The target is a PH domain-containing protein from Thiotrichales, or possibly one domain of it.

Target sequence: MTFKFMSEVFYFHFNVHGQRFEVQMERESLLENWFLTVKNTDSKETLASFMGQKTLVPDRQTAETILRQYVKE

Starting antibody Fv, numbered sequentially along each chain: VH: QVQLVQSGAEVKKPGSSVKVSCKASGGFSDDFAISWVRQAPGQGLEWMGGIIPILGLFNYAQKFQGRVTITADESTSTAYMELSSLRSEDTAVYYCARLIPVGNFVKAMDVWGQGTMVTVSS VL: QSVLTQPPSVSGAPGQRVTISCTGGNSNSGGRITFHWYQQLPGAAPKLLIYGNDKRASGVPDRFSGSQSGTSASLAITGLQADDEADYYCQSYDRNVQEEFFGGGTQLTVL

The predicted pose of the binder on its target:
């Protein structure tokens, strides 16, 4: 028996010190780890990318905590 | 003050796996990443990958993709690096190091473990 | 493809000045490369020496200094002492491949 999982993509947008940032969380299925990117959307620069444990919740609070690894207040 | 204490030396056969531990005295914080770096005898330093334990974020060097697994146990403040399908070329000292922000978008490895010798021999 | 190139060895007499170069190859996608330097004494784990191109880690004497220009970095050591005999590594982060890279290391001999 073969079954397919729906992919998931989440985008979170932030405005910090007048600059705009995006945290993207993407995975192939609920059984897979996340692929994450952190971008400055004004400069179009990708600041970092990671894999994330599949138990990571794709919500705004989690995305903000991730962004704070790269953007100081 | 943070210290990183690693598990003891290991001797392994080709084709097997090794799992090295790294305990952070004083625990993990959300700014705190653990990097794994190895050094073959008489050779330079080679980054293998790392993890931000509190967030469950990790990254692997492309060279080790598919063979390395880096994990952490927050309750014991311990990170792990497992390397599978061992070859003689994997004989090295394996270090863990704390990677910590020292400026915007700048991180440095400011605390190092003592190293774990892994010998792969027939 | 971050290749950080260092001379394999340098030498100097006690009291002299030496420099160790680190050249970043073609890894620069944003034009900004930050270098760190590590000292590895014989038989020891590496130790952070210089971070952020030019800042000394805690306890590092001011005769160690770092600089950066373009895709290159330099570590300068003045007033050489026997205890400076060690291997020195530069290190940077490559945003194109999202990896940390070390230079090949430079063995400093104090004659």
């Amino acid at each position: 028996m073969t079954f397919k999982f729906m992919s998931e993509v989440f985008y979170f947008h932030f405005n910090v010190h007048g600059q705009r940032f995006e945290v993207q969380m993407e995975r192939e299925s609920l059984l897979e780890n996340w692929f994450l990117t952190v971008k400055n959307t004004d400069s179009k620069e990708t600041l970092a990318s990671f894999m994330g444990q599949k138990t990571l919740v794709p919500d705004r609070q989690t995305a903000e905590t991730i962004l704070r690894q790269y953007v100081k207040e | 003050q943070v210290q990183l204490v690693q598990s003891g030396a290991e001797v392994k056969k080709p084709g097997s796996s090794v799992k090295v531990s790294c305990k952070a005295s004083g625990g993990f914080s959300d700014d705190f990443a653990i990097s794994w770096v190895r050094q073959a005898p008489g050779q330079g330093l080679e980054w293998m990958g790392g993890i931000i334990p509190i967030l469950g974020l990790f990254n692997y060097a492309q060279k080790f993709q598919g063979r390395v697994t880096i994990t952490a146990d927050e309750s014991t403040s311990t990170a792990y690096m497992e390397l599978s399908s061992l070859r003689s070329e994997d004989t090295a000292v394996y270090y863990c190091a704390r990677l910590i922000p020292v400026g915007n978008f700048v991180k440095a490895m400011d605390v190092w473990g003592q190293g774990t010798m892994v010998t792969v021999s027939s | 493809q971050s290749v950080l190139t260092q001379p394999p060895s340098v030498s100097g007499a006690p009291g002299q000045r030496v420099t160790i170069s680190c050249t970043g190859g073609n890894s620069n996608s944003g034009g900004r490369i930050t270098f760190h330097w590590y000292q590895q004494l014989p038989g020891a784990a590496p130790k952070l020496l210089i971070y952020g191109n030019d800042k000394r880690a805690s306890g590092v004497p001011d005769r160690f200094s770092g600089s950066q220009s373009g895709t290159s970095a330099s570590l300068a050591i003045t007033g050489l002492q026997a205890d400076d005999e060690a291997d020195y590594y530069c290190q940077s982060y490559d945003r194109n491949v999202q990896e940390e890279f070390f230079g090949g290391g430079t063995q400093l001999t104090v004659l």

All structures and binding outcomes here are computed, and none has been tested by experiment.

The first variant makes the edits VH I54V and F58W. I54 has no lasting target contact, while F58, in CDR-H2, rests on target M51 and G52 and forms a backbone hydrogen bond with M51. The result is a large predicted gain, and the variant becomes the parent. W58 keeps those contacts and also reaches target N33 and Q53, while V54 stays clear. The broader ring plausibly covers more of the strand, although the edits are not separated and VH K107 also gains a hydrogen bond to target Q69.

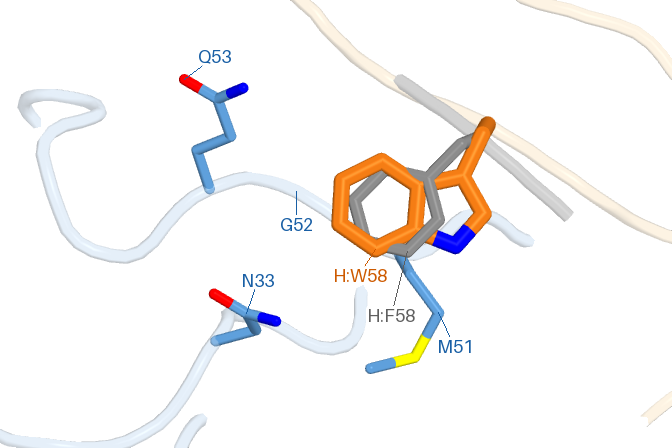
VH F58W beside target N33, M51, G52 and Q53, with the old side chain gray, the new one orange and target residues blue. Here and below, any dashes link polar atoms that lie close in one sampled model; only those that persist from model to model count as bonds in the text.

Next come VH D31E, L55I and L57Y with VL R95L. D31 grazes target Q69, L55 lies against T65 and I66, L57 nestles among L36, F50 and I66, and R95 forms a salt bridge with E45. Predicted binding is greatly reduced. No reliable pose emerges, so crowding by tyrosine and loss of the charge pair are only possible explanations.

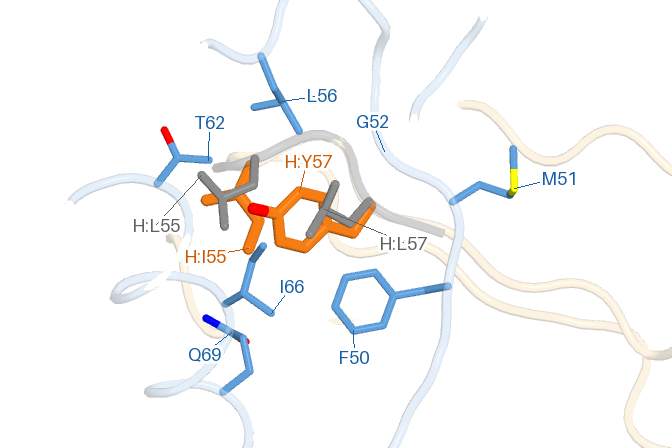
VH L57Y and L55I near target F50, L56, I66 and Q69.

VH W58F and K107T alter the tryptophan over target M51 and a CDR-H3 lysine that hydrogen-bonds to target Q69 and leans on Y70. This variant is predicted to bind much worse and cannot be placed with confidence. Both side chains shrink, and threonine probably lacks the reach to replace lysine.

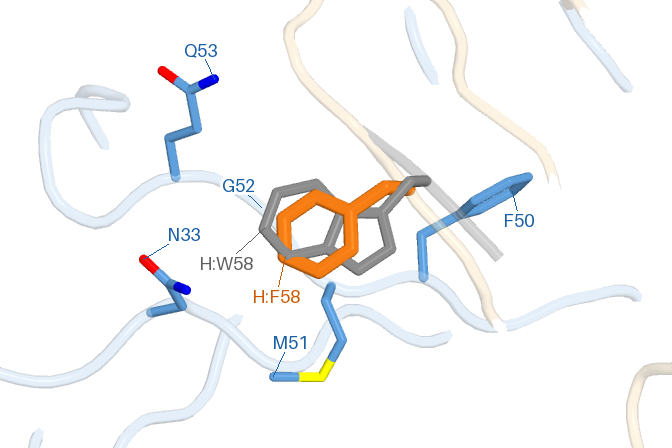
VH W58F beside target N33, M51, G52 and Q53.

Another variant combines VH I52W, L55V and W58I with VL R95K. I52 touches target F50 and Q69, and the others meet the target helix at T65, the strand at M51 and the charge of E45, respectively. It comes out far behind in the prediction, without a dependable pose. Lysine keeps the positive charge, so the reshaping of CDR-H2 is the more natural suspect.

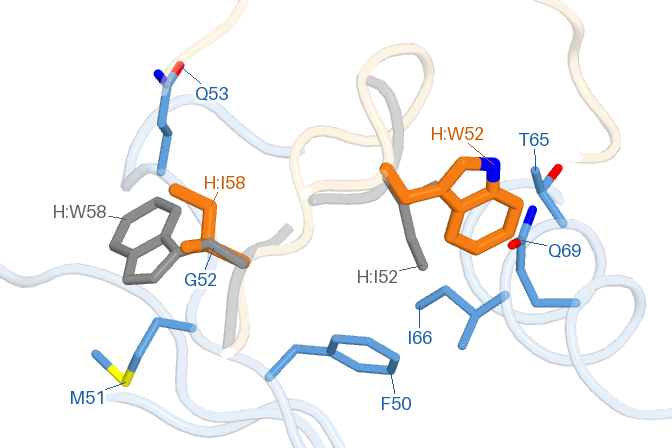
VH W58I and I52W, overlaid on the parent's pose, near target F50, M51, I66 and Q69.

VH G103A and VL V97T change a glycine that brushes target Y70 and K72 and a valine with no regular contact. Predicted binding is improved, and both edits are carried forward. Neither new residue holds a steady contact, so the interface does not explain the gain. Alanine may restrain CDR-H3, and threonine may better suit an exposed position.

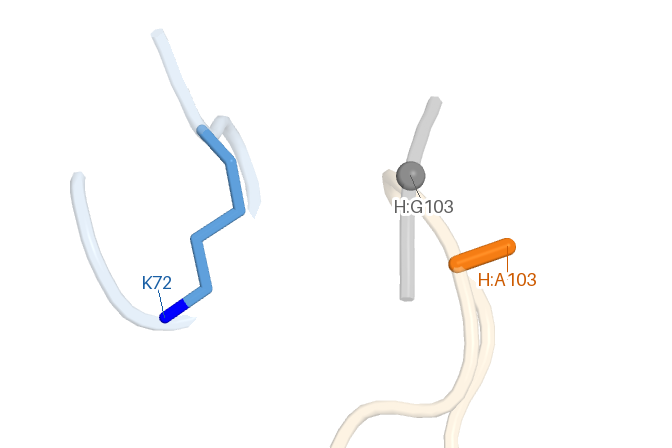
VH G103A near target K72.

In VL N28Q and Y93G, the asparagine lies off the interface, whereas the CDR-L3 tyrosine hydrogen-bonds to the backbone of target L47. A large predicted loss follows. Neither replacement engages the target, and VH N104 and K107 lose contacts with target K72 and Y70. The tyrosine may therefore support neighbouring CDR-H3 as well as supplying its own bond.

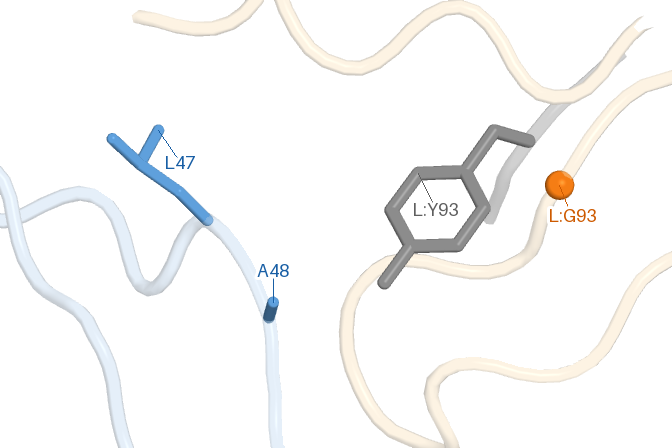
VL Y93G beside target L47 and A48.

VH G56D and VL Q98D replace a glycine bonded backbone to backbone with target Q53 and a glutamine resting on target A48. The pair comes out behind in the prediction. D98 finds a hydrogen bond to target S49, but D56 loses the bond to Q53. Glycine may allow a backbone shape that aspartate adopts less easily.

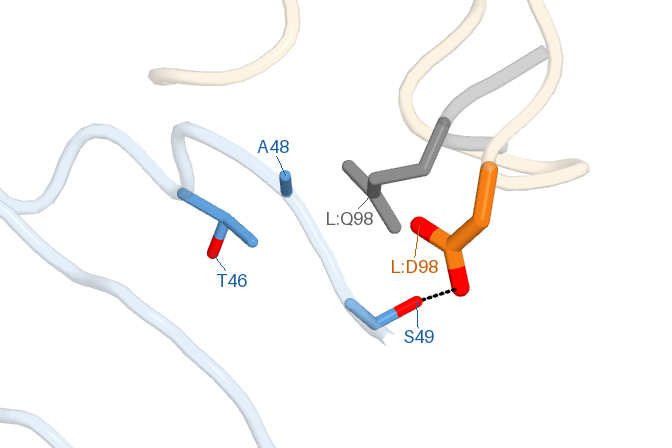
VL Q98D beside target T46, A48 and S49.

The edits VH D30P, L55K and F105G are then joined by VL S29T. D30 bonds through its backbone to target Q69, L55 now touches T65 and Q69, and S29 is free. F105 sits among target F21, L47, Y70 and V71, with a backbone bond to Y70. Predicted binding falls sharply. G105 keeps that bond but loses all the packing, P30 loses its bond, and K55 retains only T65. Emptying the hydrophobic site is probably a substantial part of the cost.

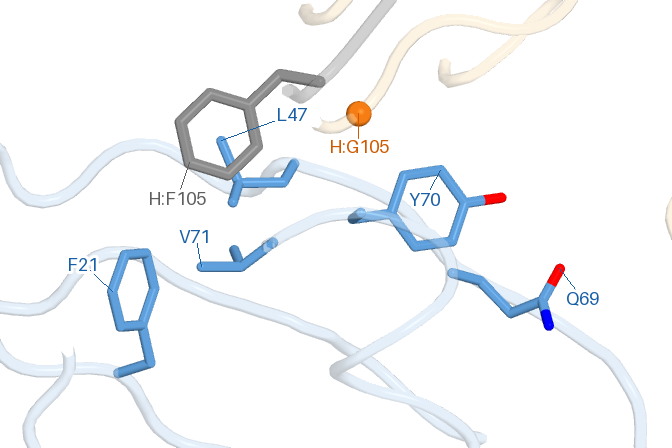
VH F105G among target F21, L47, Y70 and V71.

VH D30A accompanies VL N28V, S29N and Y93W. Only D30 and Y93 engage the target, through their hydrogen bonds to Q69 and L47. The variant is predicted to bind far worse. A30 preserves its backbone bond and the CDR-L1 residues remain detached, while W93 lies against L47 without bonding to it. The missing tyrosine hydroxyl is a plausible cause, which new polar contacts elsewhere do not offset.

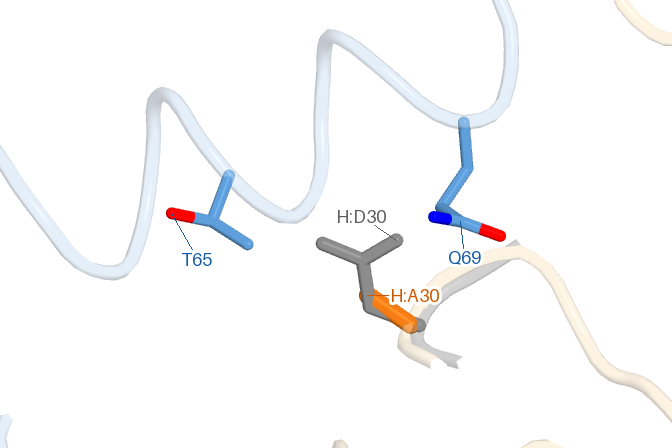
VH D30A beside target T65 and Q69.

VH D31R, L55G, L57E and K107P alter the aspartate near target Q69, both leucines facing the helix, and the lysine on Y70. The predicted loss is large, with no credible pose. A glutamate would be poorly accommodated among target L36, F50 and I66, though glycine and proline could also disturb their loops.

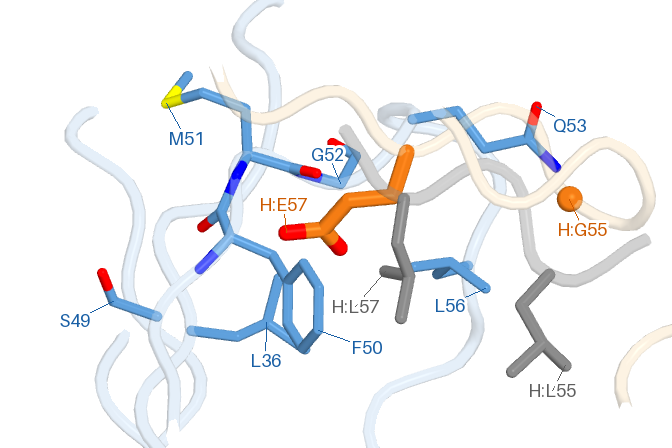
VH L57E and L55G, overlaid on the parent's pose, near target L36, F50 and L56.

The next variant carries VH I52T, L55N and F105L with VL N28D. The VH residues pack around target F50, T65, Q69 and Y70, while N28 makes no steady contact. Predicted binding is much reduced. T52 disengages, N55 only skims the surface, and L105 keeps target L47 and Y70 but misses F21 and V71. Smaller or more polar side chains seem to leave these surfaces underfilled.

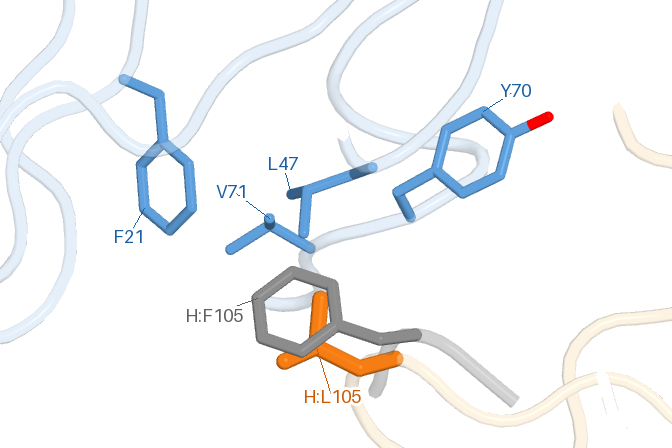
VH F105L among target F21, L47, Y70 and V71.

VH I52W and L55F enlarge the residues touching target F50 and Q69, and T65 and Q69, respectively. This too falls far behind in the prediction. W52 adds target I66 and F55 shifts toward T62, but VH L57 loses target L36 and VH D30 loses its bond to Q69. The rings appear to gain contacts by displacing their neighbours.

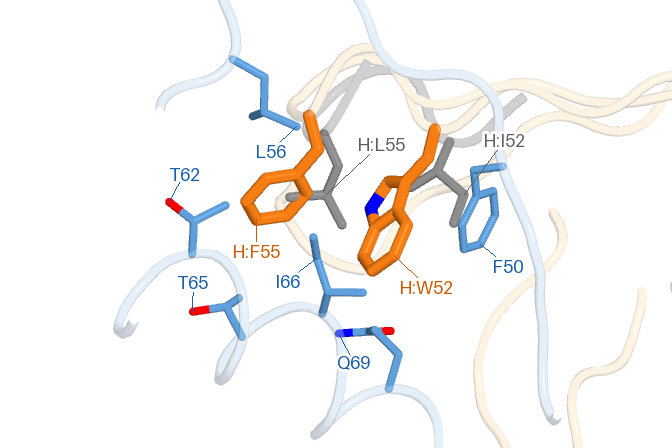
VH L55F and I52W near target F50, T62, T65, I66 and Q69.

VH P101L, N104P and V106E arrive with VL R32G. P101 lightly touches target Q69 and K72, N104 bonds to the K72 backbone, and the other two have no sustained contact. There is a predicted gain, and this variant becomes the parent. L101 packs against target Y70 and K72, and VH F105 now also reaches target V38. P104 gives up the hydrogen bond, while E106 and G32 remain off the target. Better nonpolar packing may outweigh the lost bond, but no single edit can be credited.

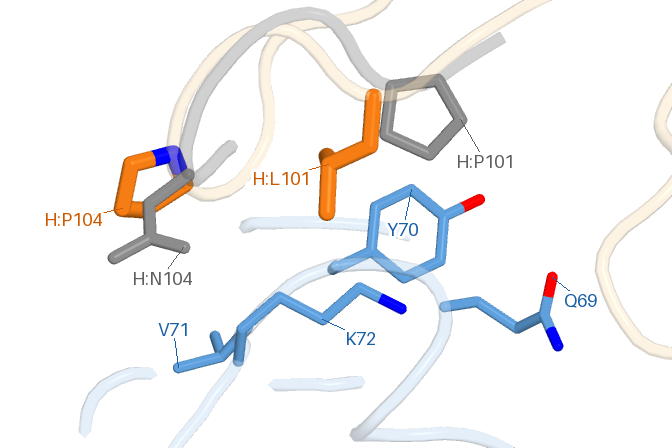
VH P101L and N104P beside target Q69, Y70, V71 and K72.

VH D31N, L101I and A103F are combined with VL Y93H. D31 and A103 merely graze the target, L101 covers Y70 and K72, and Y93 bonds to L47. Predicted binding is greatly reduced. F103 reaches target Y70, V71 and K72, but I101 moves to Q69, H93 loses its bond, and several VH contacts with the helix disappear. The added ring may displace the loops, and the result again fits a preference for tyrosine at VL 93.

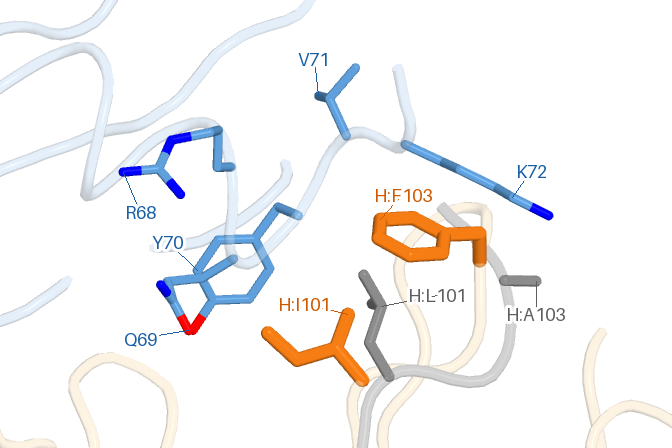
VH L101I and A103F beside target Q69, Y70, V71 and K72.

VH W58F returns, paired with VL Q98G. W58 covers target N33 and M51 to Q53, while Q98 touches target A48 and now bonds to the T46 backbone. The variant is predicted to bind worse. F58 keeps the same partners, but G98 loses the glutamine's contacts, and VL Y93 moves its bond from target L47 to S49. This rearrangement of CDR-L3 may matter more than the smaller ring.

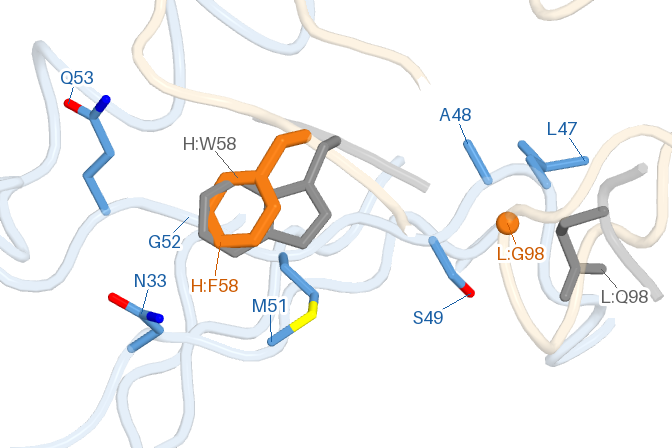
VH W58F and VL Q98G near target N33, A48, S49, M51 and G52.

VH L55Y and L57F replace the leucines on target T65, I66 and Q69 and on L36, F50 and I66. The outcome is a large predicted loss. Y55 retains only T65, and F57 picks up G52 and L56 but leaves F50. Flat rings apparently fit between helix and strand less well than leucine.

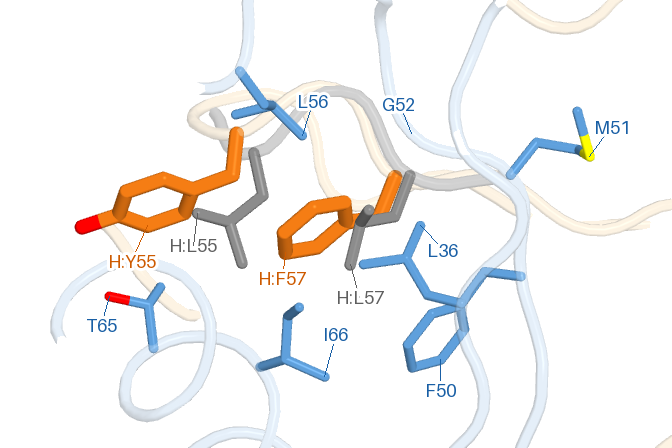
VH L57F and L55Y near target L36, F50, L56, T65 and I66.

The best design overall carries VH I54V, F58W, P101L, G103A, N104P and V106E with VL R32G and V97T. It is predicted to bind far better than the starting antibody, and its interface is modelled with confidence.

Final sequence: VH: QVQLVQSGAEVKKPGSSVKVSCKASGGFSDDFAISWVRQAPGQGLEWMGGIIPVLGLWNYAQKFQGRVTITADESTSTAYMELSSLRSEDTAVYYCARLILVAPFEKAMDVWGQGTMVTVSS VL: QSVLTQPPSVSGAPGQRVTISCTGGNSNSGGGITFHWYQQLPGAAPKLLIYGNDKRASGVPDRFSGSQSGTSASLAITGLQADDEADYYCQSYDRNTQEEFFGGGTQLTVL

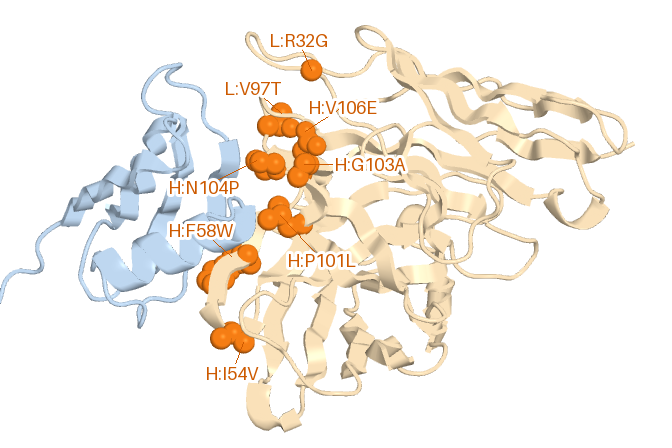
The final complex, with the target pale blue, the binder pale orange and side chains that differ from the start as orange spheres.

The predictions favor medium-sized aliphatic residues at VH 52, 55 and 57, facing target L36, F50 and the helix from T65 to Q69. Beside them, glycine at VH 56 and an aromatic at VH 58, best as tryptophan, accompany backbone bonds to target Q53 and M51. In CDR-H3, they favor phenylalanine at VH 105 to fill the hydrophobic site around target F21, V38, L47, Y70 and V71, with leucine at 101 and lysine at 107 against Y70. The light chain supplies polar contacts, with VL Y93 and Q98 bonding to the target backbone and R95 pairing with target E45.

These preferences come from combined edits and are inferences. They argue against aromatic or polar replacements at VH 52, 55 and 57, against shrinking VH 105, and against replacing VL Y93. New contacts tend to bring no predicted benefit when they cost the established packing and hydrogen bonds.